# Design review of a minibinder for a Gulosibacter helix-turn-helix transcriptional regulator

Target, the Gulosibacter regulator: MLIVQPGRGSTVELQEESDLKDAELLEAGISRRTLMHDRRRDHVPTRRSVERLGELGAEFRTVPSLPVRLLVFDRNKAIVSRHREKNDPAALVIRDPDVAMVFARLFDTVWDYATPFEICPDEAESADAVKLSATQQAILEGLSIGMTDEALASRLQMSVRTCRRHISQLFEILGADSRFQAGVLAARRGWL

Starting binder, 85 residues: DKVEKVIKYKRELDKLYKEFKKSDDEGRKKIAKKAKKVMRKMLEIMKNKDEYEDLYDQALEFLYAFDNGLDDDEIEYIFIFLLII

Structure prediction before any mutation:
Amino acid sequence: MLIVQPGRGSTVELQEESDLKDAELLEAGISRRTLMHDRRRDHVPTRRSVERLGELGAEFRTVPSLPVRLLVFDRNKAIVSRHREKNDPAALVIRDPDVAMVFARLFDTVWDYATPFEICPDEAESADAVKLSATQQAILEGLSIGMTDEALASRLQMSVRTCRRHISQLFEILGADSRFQAGVLAARRGWL
Amino acid sequence: DKVEKVIKYKRELDKLYKEFKKSDDEGRKKIAKKAKKVMRKMLEIMKNKDEYEDLYDQALEFLYAFDNGLDDDEIEYIFIFLLII
């Protein structure tokens, strides 16, 4: 089941009720992939839901823009929303397997470069490494605009040796082997 | 409160979904009519509230698609989606 969900998310109570049913279906072997808007990463009920359902094999990724609501079933049927006006709801039921496959392939393309929702957001929230310190954020911003180590160290009022140590720690957090790779990985995480 | 009523309707839809899977063609048509009524009641509670945006939009789309002739597999998938959203 392929899902594109453009909304802002549910209340805590509603999300918990939905998760109980979702867990039941996942345990019964129904697989799913869900694309959400990047803003959902700051929505606490969504983060809890992604953590719980991710342990059961549900996959969640986010993108900066979602134009429509889309449901693809068995890659051969689709339901696409027509967001014309707020009070004029419309949906297209697509039963042609060739057309539904186009939507499935478009979903796959977006999915491949979408940002994975972290399966364990509580670990991410509790770790200083995930919530970069003010010093680490300042270093990352300086690197992103092309500052040298010497210029960055001077700006932050620290020794070059101390600055290089922070940069090395930042690379370890990102899993980066170079400044270019660090920039790419940081951008993909939404830290830039 | 309103959230409790929405949850109560979702649980009613879950019961209808389980009955739908076990029913013959005539029983499924009756269950689908009941599900439409439940969704309309939910829509009135969720109207113009951002916290229900996804469920509200999906219930409207379901009602529209339902009136345009869904088959049993499509109805089953829409039940599933409404229950997990």

The site has two main parts. A target helix presents E13, L14, E17, S18 and K21, largely to binder helix 1. Beside it, target strands offer a nonpolar surface of L71, F73, I79, A91 and V93, bordered by the basic residues R69, K77 and R95 and covered by binder helices 3 and 4. The binder's C-terminal tail lies near target Q5, S18 and D22. All structures and outcomes here are computed, and none of the predicted effects on binding has been tested by experiment.

Each variant is made from, and compared with, the best design so far, called the reference. Edits always name binder residues.

1. V3L+K10Y changes helix 1, where V3 rests on target E13, and K10 touches target L14 and hydrogen-bonds to S18. The variant ranks higher and becomes the reference. L3 stays on target E13, while Y10 trades the lysine's contacts for packing against target E17. Binder V6 now meets target L14 and binder K18 pairs with target E24, although binder D54 loses its salt bridges. Fuller nonpolar coverage of the target helix may explain the gain, but neither edit can be credited alone.

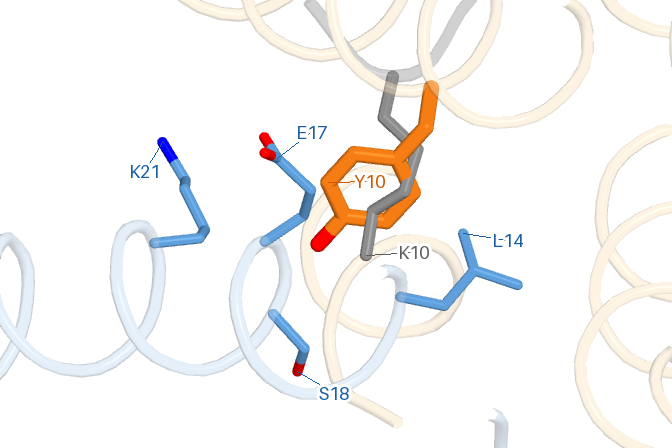
K10Y near target L14, E17, S18 and K21, with the old side chain gray, the new one orange and target residues blue. Here and below, any dashes link polar atoms that lie close in one sampled model; only those that persist from model to model count as bonds in the text.

2. Q58N shortens a helix 3 amide that lies against target R69. The ranking is about the same, and the reference stands. N58 hydrogen-bonds to that arginine instead of packing against it, apparently an even exchange.

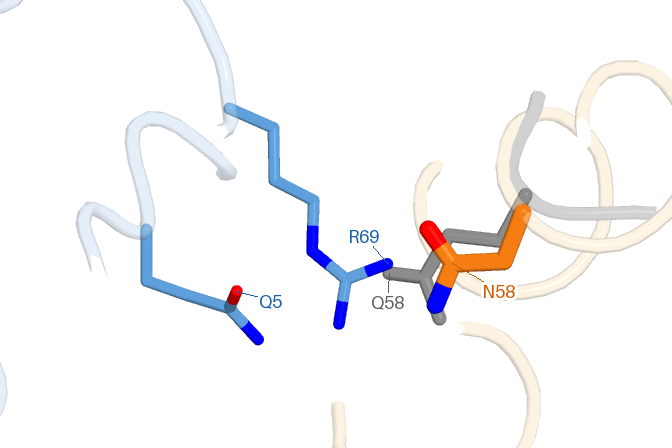
Q58N beside target Q5 and R69.

3. E74W replaces a helix 4 glutamate that touches target V93 and forms a salt bridge with R95. It ranks level with the reference and is not kept. The tryptophan spreads over target K77, I79, V93, I94 and R95, but the salt bridge goes, as does the backbone hydrogen bond from binder G69 to target R95. The added packing may only offset the lost polar contacts.

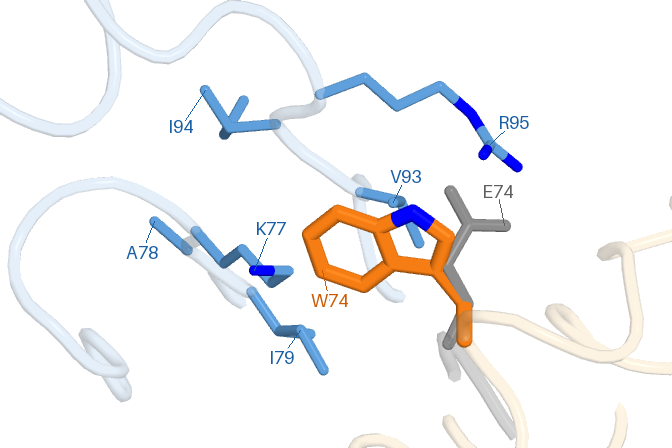
E74W among target K77, I79, V93, I94 and R95.

4. L83V alters the end of helix 4, where L83 contacts target K21 and hydrogen-bonds through its backbone to target S18. This variant ranks lower and is dropped. V83 still reaches the lysine, but the hydrogen bond is absent. Valine is shorter and branches at the beta carbon, next to the backbone, which may shift the final helical turn out of position.

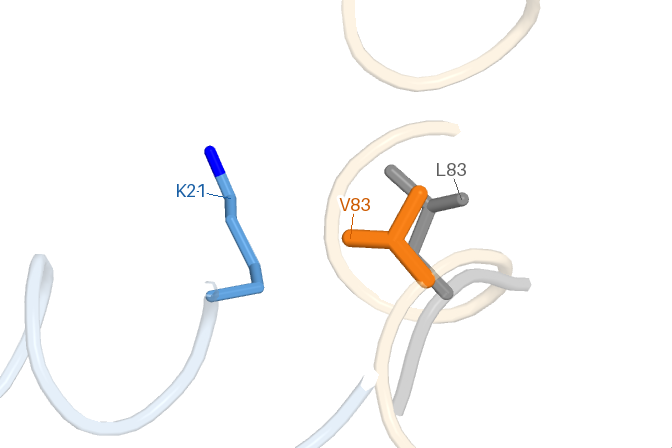
L83V next to target K21.

5. I7N puts an amide in helix 1, in place of an isoleucine lying against target E13 and E17. It ranks lower, so I7 stays. N7 only grazes target E13 and L14, and binder L3 also loses contact with target E13. Glutamates have nonpolar stems beneath their charged tips, and isoleucine probably covers these better than a small polar side chain can.

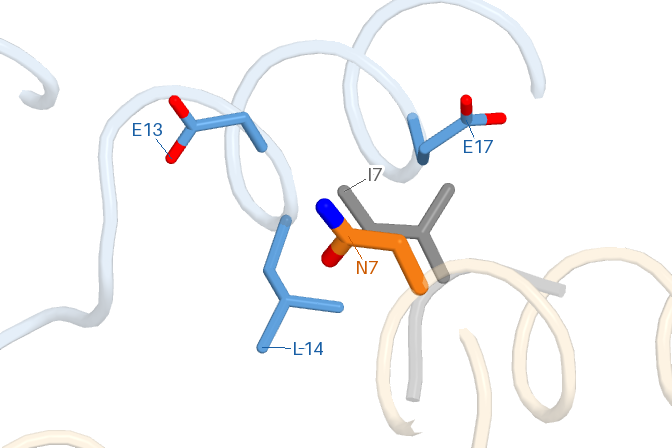
I7N facing target E13, L14 and E17.

6. F81Y adds a hydroxyl to a helix 4 ring seated among target R69, L71, I79 and A91. The result ranks higher and is the new reference. Y81 retains all those neighbors and the backbone hydrogen bond to target R69, while a few packing contacts elsewhere disappear. The contacts do not explain the gain, though tyrosine may suit a nonpolar patch with a polar rim.

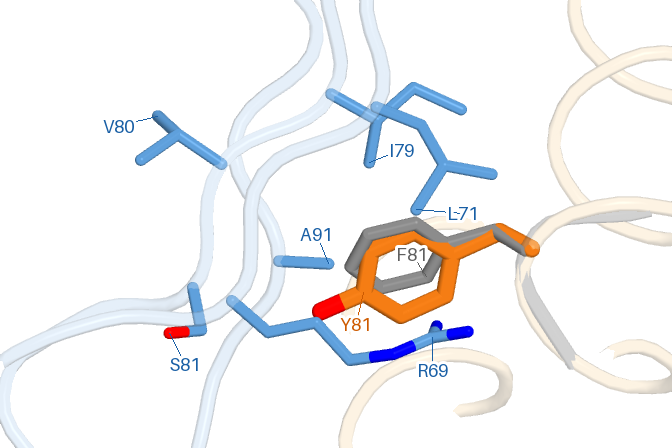
F81Y surrounded by target R69, L71, I79, S81 and A91.

7. I78K introduces a positive charge where helix 4 meets target I79. The variant ranks lower and is set aside. K78 makes only marginal contact with target I79 and V93, and binder G69 loses its hydrogen bond to target R95. Lysine probably fits poorly on this nonpolar surface, especially with target K77 and R95 nearby.

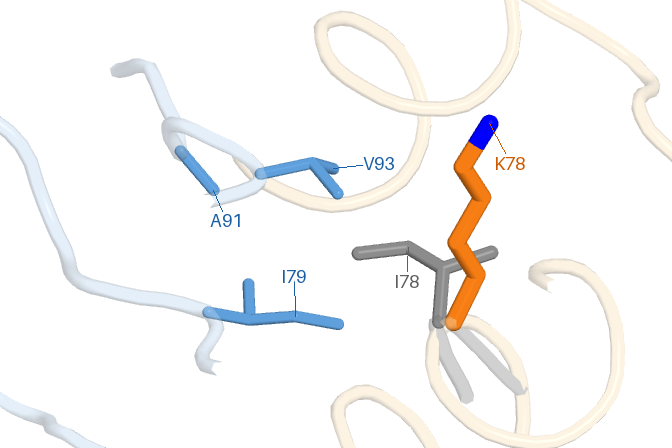
I78K opposite target I79, A91 and V93.

8. E74D shortens the acid that contacts target V93 and pairs with R95. The ranking is essentially unchanged, and E74 remains. D74 preserves both contacts and adds a salt bridge to target K77. That extra pair brings no evident benefit, perhaps because water competes for charges at the border of the site.

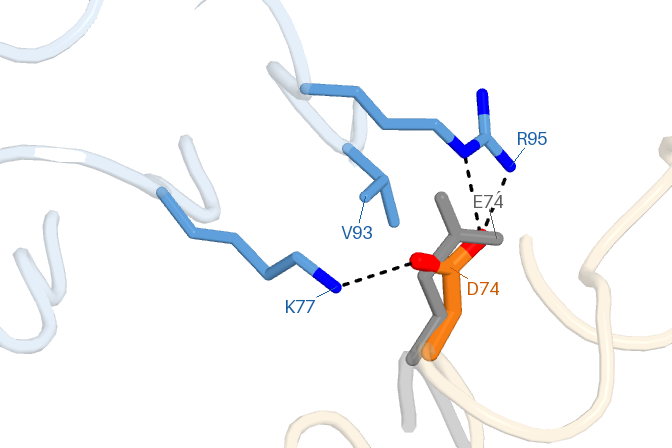
E74D with target K77, V93 and R95.

9. D57N+Q58N edits adjacent helix 3 residues. In the reference, D57 has no consistent target partner, while Q58 lies against target R69 and hydrogen-bonds to both it and target Q5. The pair ranks about the same and is not adopted. N57 likewise finds no partner, and N58 keeps only the hydrogen bond to the arginine. Neither the charge at 57 nor the bond to target Q5 appears essential.

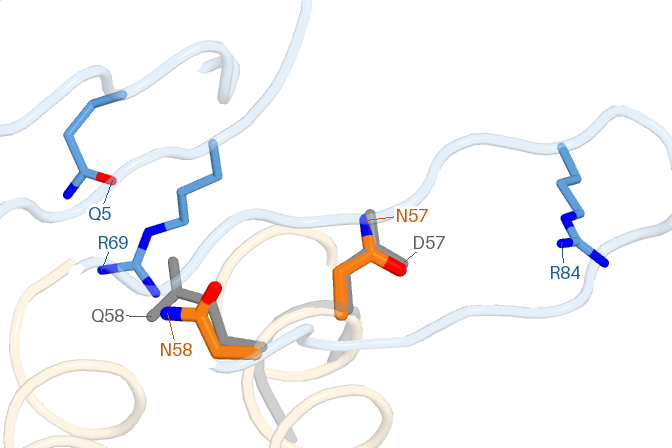
D57N+Q58N near target Q5, R69 and R84.

10. Q58N is made alone, now in the reference carrying Y81, where Q58 bonds to target Q5 and R69. Again the ranking holds level, and the reference is retained. N58 bonds only to the arginine, while the backbone of binder I85 picks up target Q5. Either amide length seems adequate here.

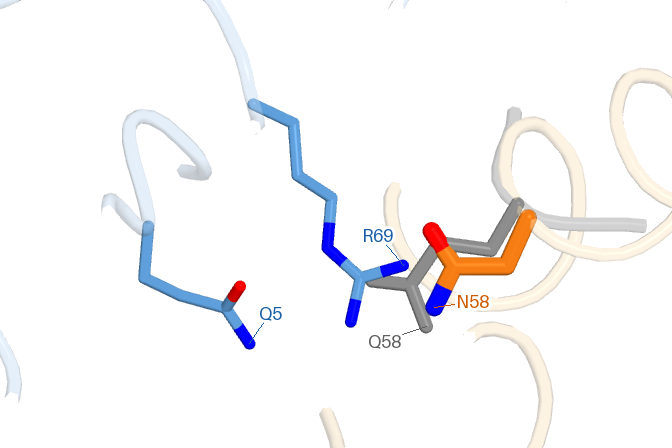
Q58N alongside target Q5 and R69.

11. D14E+I80N lengthens a helix 1 acid paired with target K21 and replaces a helix 4 isoleucine touching target M1 and F73. It ranks far lower, and both edits are discarded. E14 keeps the salt bridge and adds packing against the lysine, whereas N80 leaves its former partners for target L25. Lost hydrophobic contact at 80 is the likelier cause, but the edits are not tested separately.

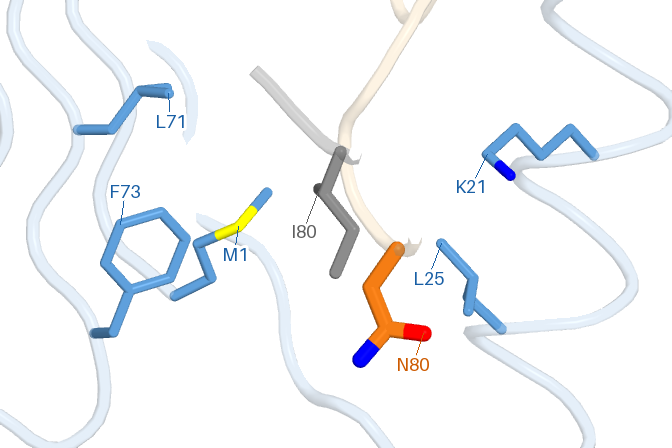
I80N among target M1, K21, L25, L71 and F73.

12. R11P+L60E replaces a helix 1 arginine that lies along target E17 in a salt bridge, and a helix 3 leucine resting on target P89. The variant ranks far lower and is not kept. Its placement on the target is too uncertain to assign new contacts. Proline lacks the backbone NH needed within a helix, and glutamate puts charge at a nonpolar contact, so either or both could be responsible.

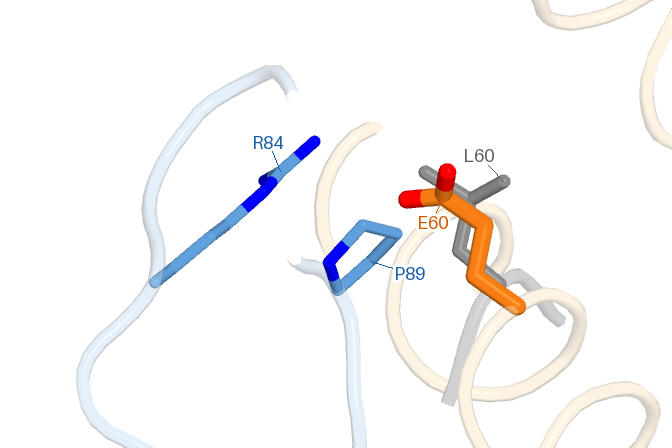
L60E with target R84 and P89.

13. I84G removes a side chain from the tail, where I84 touches target D22 and makes a backbone hydrogen bond to target R69. This single edit ranks far lower, leaving the reference in place. G84 merely brushes target S18, D22 and R32, the hydrogen bond is gone, and binder I78 comes off target I79. The isoleucine probably both fills space and restrains a tail that glycine makes more flexible.

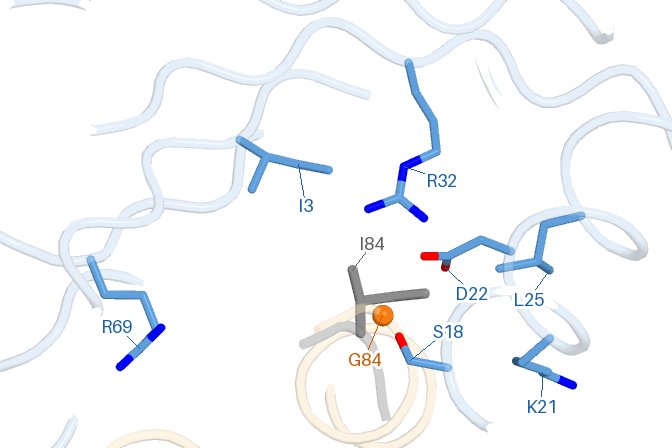
I84G amid target S18, K21, D22, R32 and R69.

14. L55Y+E74N enlarges a helix 3 residue on target L14 and neutralizes the acid contacting target V93 and R95. The combination ranks about even and is not carried forward. Y55 stays on target L14, which binder I7 and Y10 now also reach, while N74 has no salt bridge and scarcely meets target R95. The bridge looks dispensable, as with E74W, although a gain at 55 could mask a loss at 74.

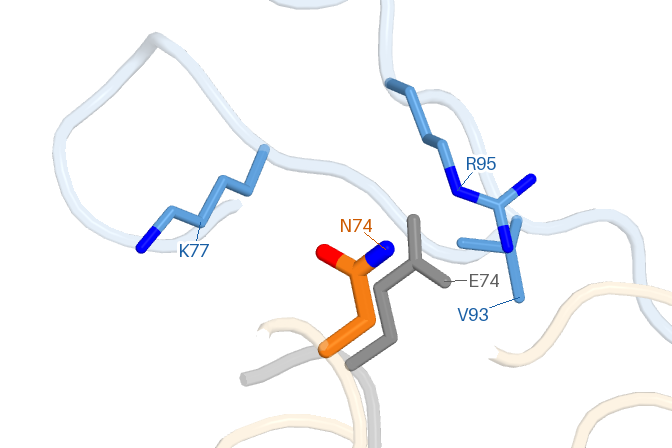
E74N near target K77, V93 and R95.

15. Y81E+L83I changes two helix 4 residues: the ring against target R69, L71 and I79, and the leucine by target S18 and K21. It ranks far lower and is rejected. E81 forms a salt bridge with target R69 and touches L71 and F73, but no longer covers target I79 or A91. I83, beta-branched like valine, also loses the backbone bond to target S18. Both edits may contribute, and the new salt bridge evidently cannot make up for the losses.

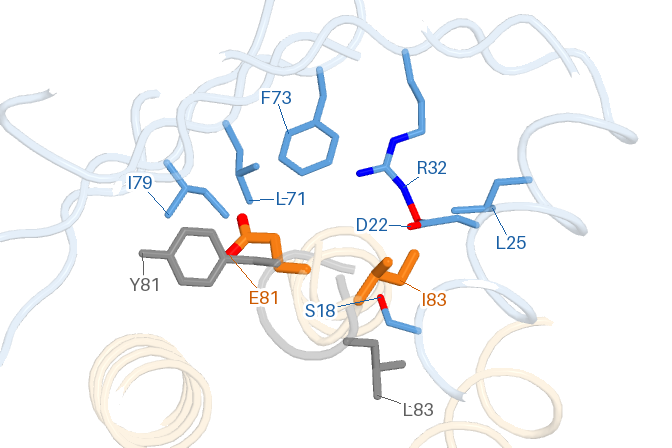
Y81E+L83I with target S18, D22, L25, L71, F73 and I79.

16. I78M substitutes a longer, unbranched nonpolar side chain for the isoleucine on target I79. The variant ranks higher and takes over as the reference. M78 has the same partner and no new contact appears, so the cause is unclear. Methionine may settle onto the strand surface more easily, offering flexibility without the charge that lysine brings.

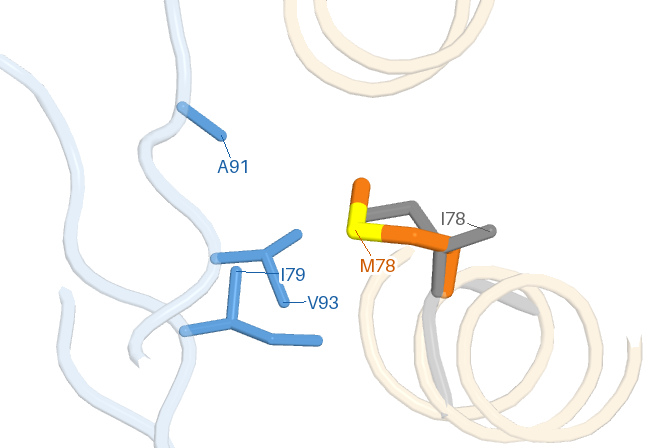
I78M facing target I79, A91 and V93.

17. I85L changes the C-terminal residue, which lies against target S18 and hydrogen-bonds through its backbone to target Q15 and S18. It ranks about the same, so I85 stays. L85 preserves these contacts and also reaches target S10 and L14. The shared backbone bonds may matter more than the exact shape of the side chain.

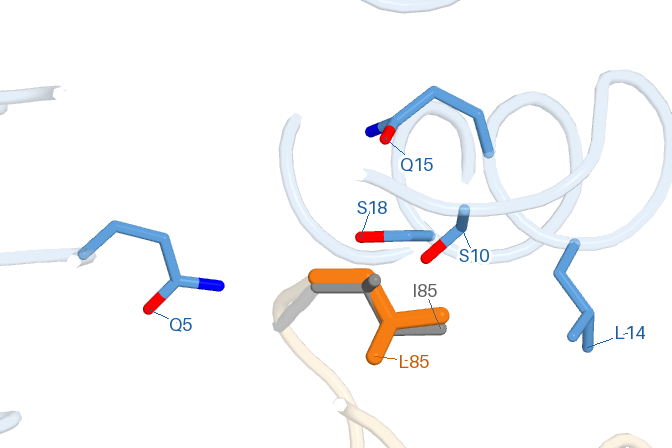
I85L beside target S10, L14, Q15 and S18.

The best design is variant 16, carrying V3L+K10Y+I78M+F81Y. It ranks far higher than the starting binder, and its interface is predicted with confidence.

Final binder: DKLEKVIKYYRELDKLYKEFKKSDDEGRKKIAKKAKKVMRKMLEIMKNKDEYEDLYDQALEFLYAFDNGLDDDEIEYMFIYLLII

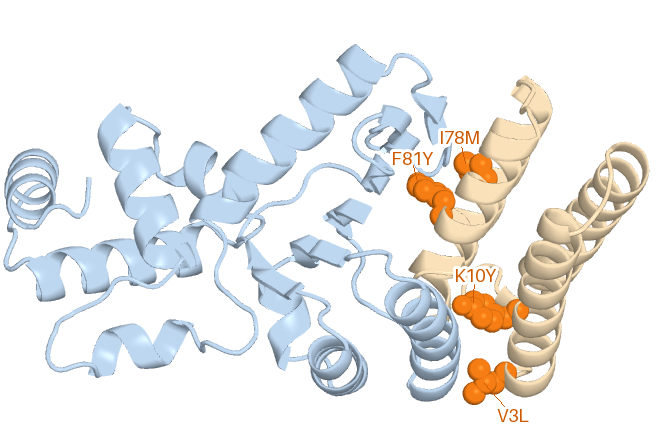
The final complex, with the target pale blue, the binder pale orange and side chains that differ from the start as orange spheres.

The predictions favor an interface carried by binder helix 4 and the tail. They prefer an aromatic ring at 81, tyrosine over phenylalanine, against target R69, L71 and I79, and a nonpolar residue at 78, with methionine the best tried. They also favor leucine at 83, the bulk of isoleucine at 84 and, less certainly, a hydrophobic side chain at 80. On helix 1, they favor nonpolar I7 against target E13 and E17, with L3 and Y10 supported only as a pair.

Binder positions 58, 74 and 85 tolerate the substitutions tried, and extra contacts there bring no predicted gain. The changes to avoid are lysine at 78, asparagine at 7, beta-branching at 83 and glycine at 84. Proline at 11, glutamate at 60 or 81, and asparagine at 80 are also suspect, though each is seen only alongside another edit.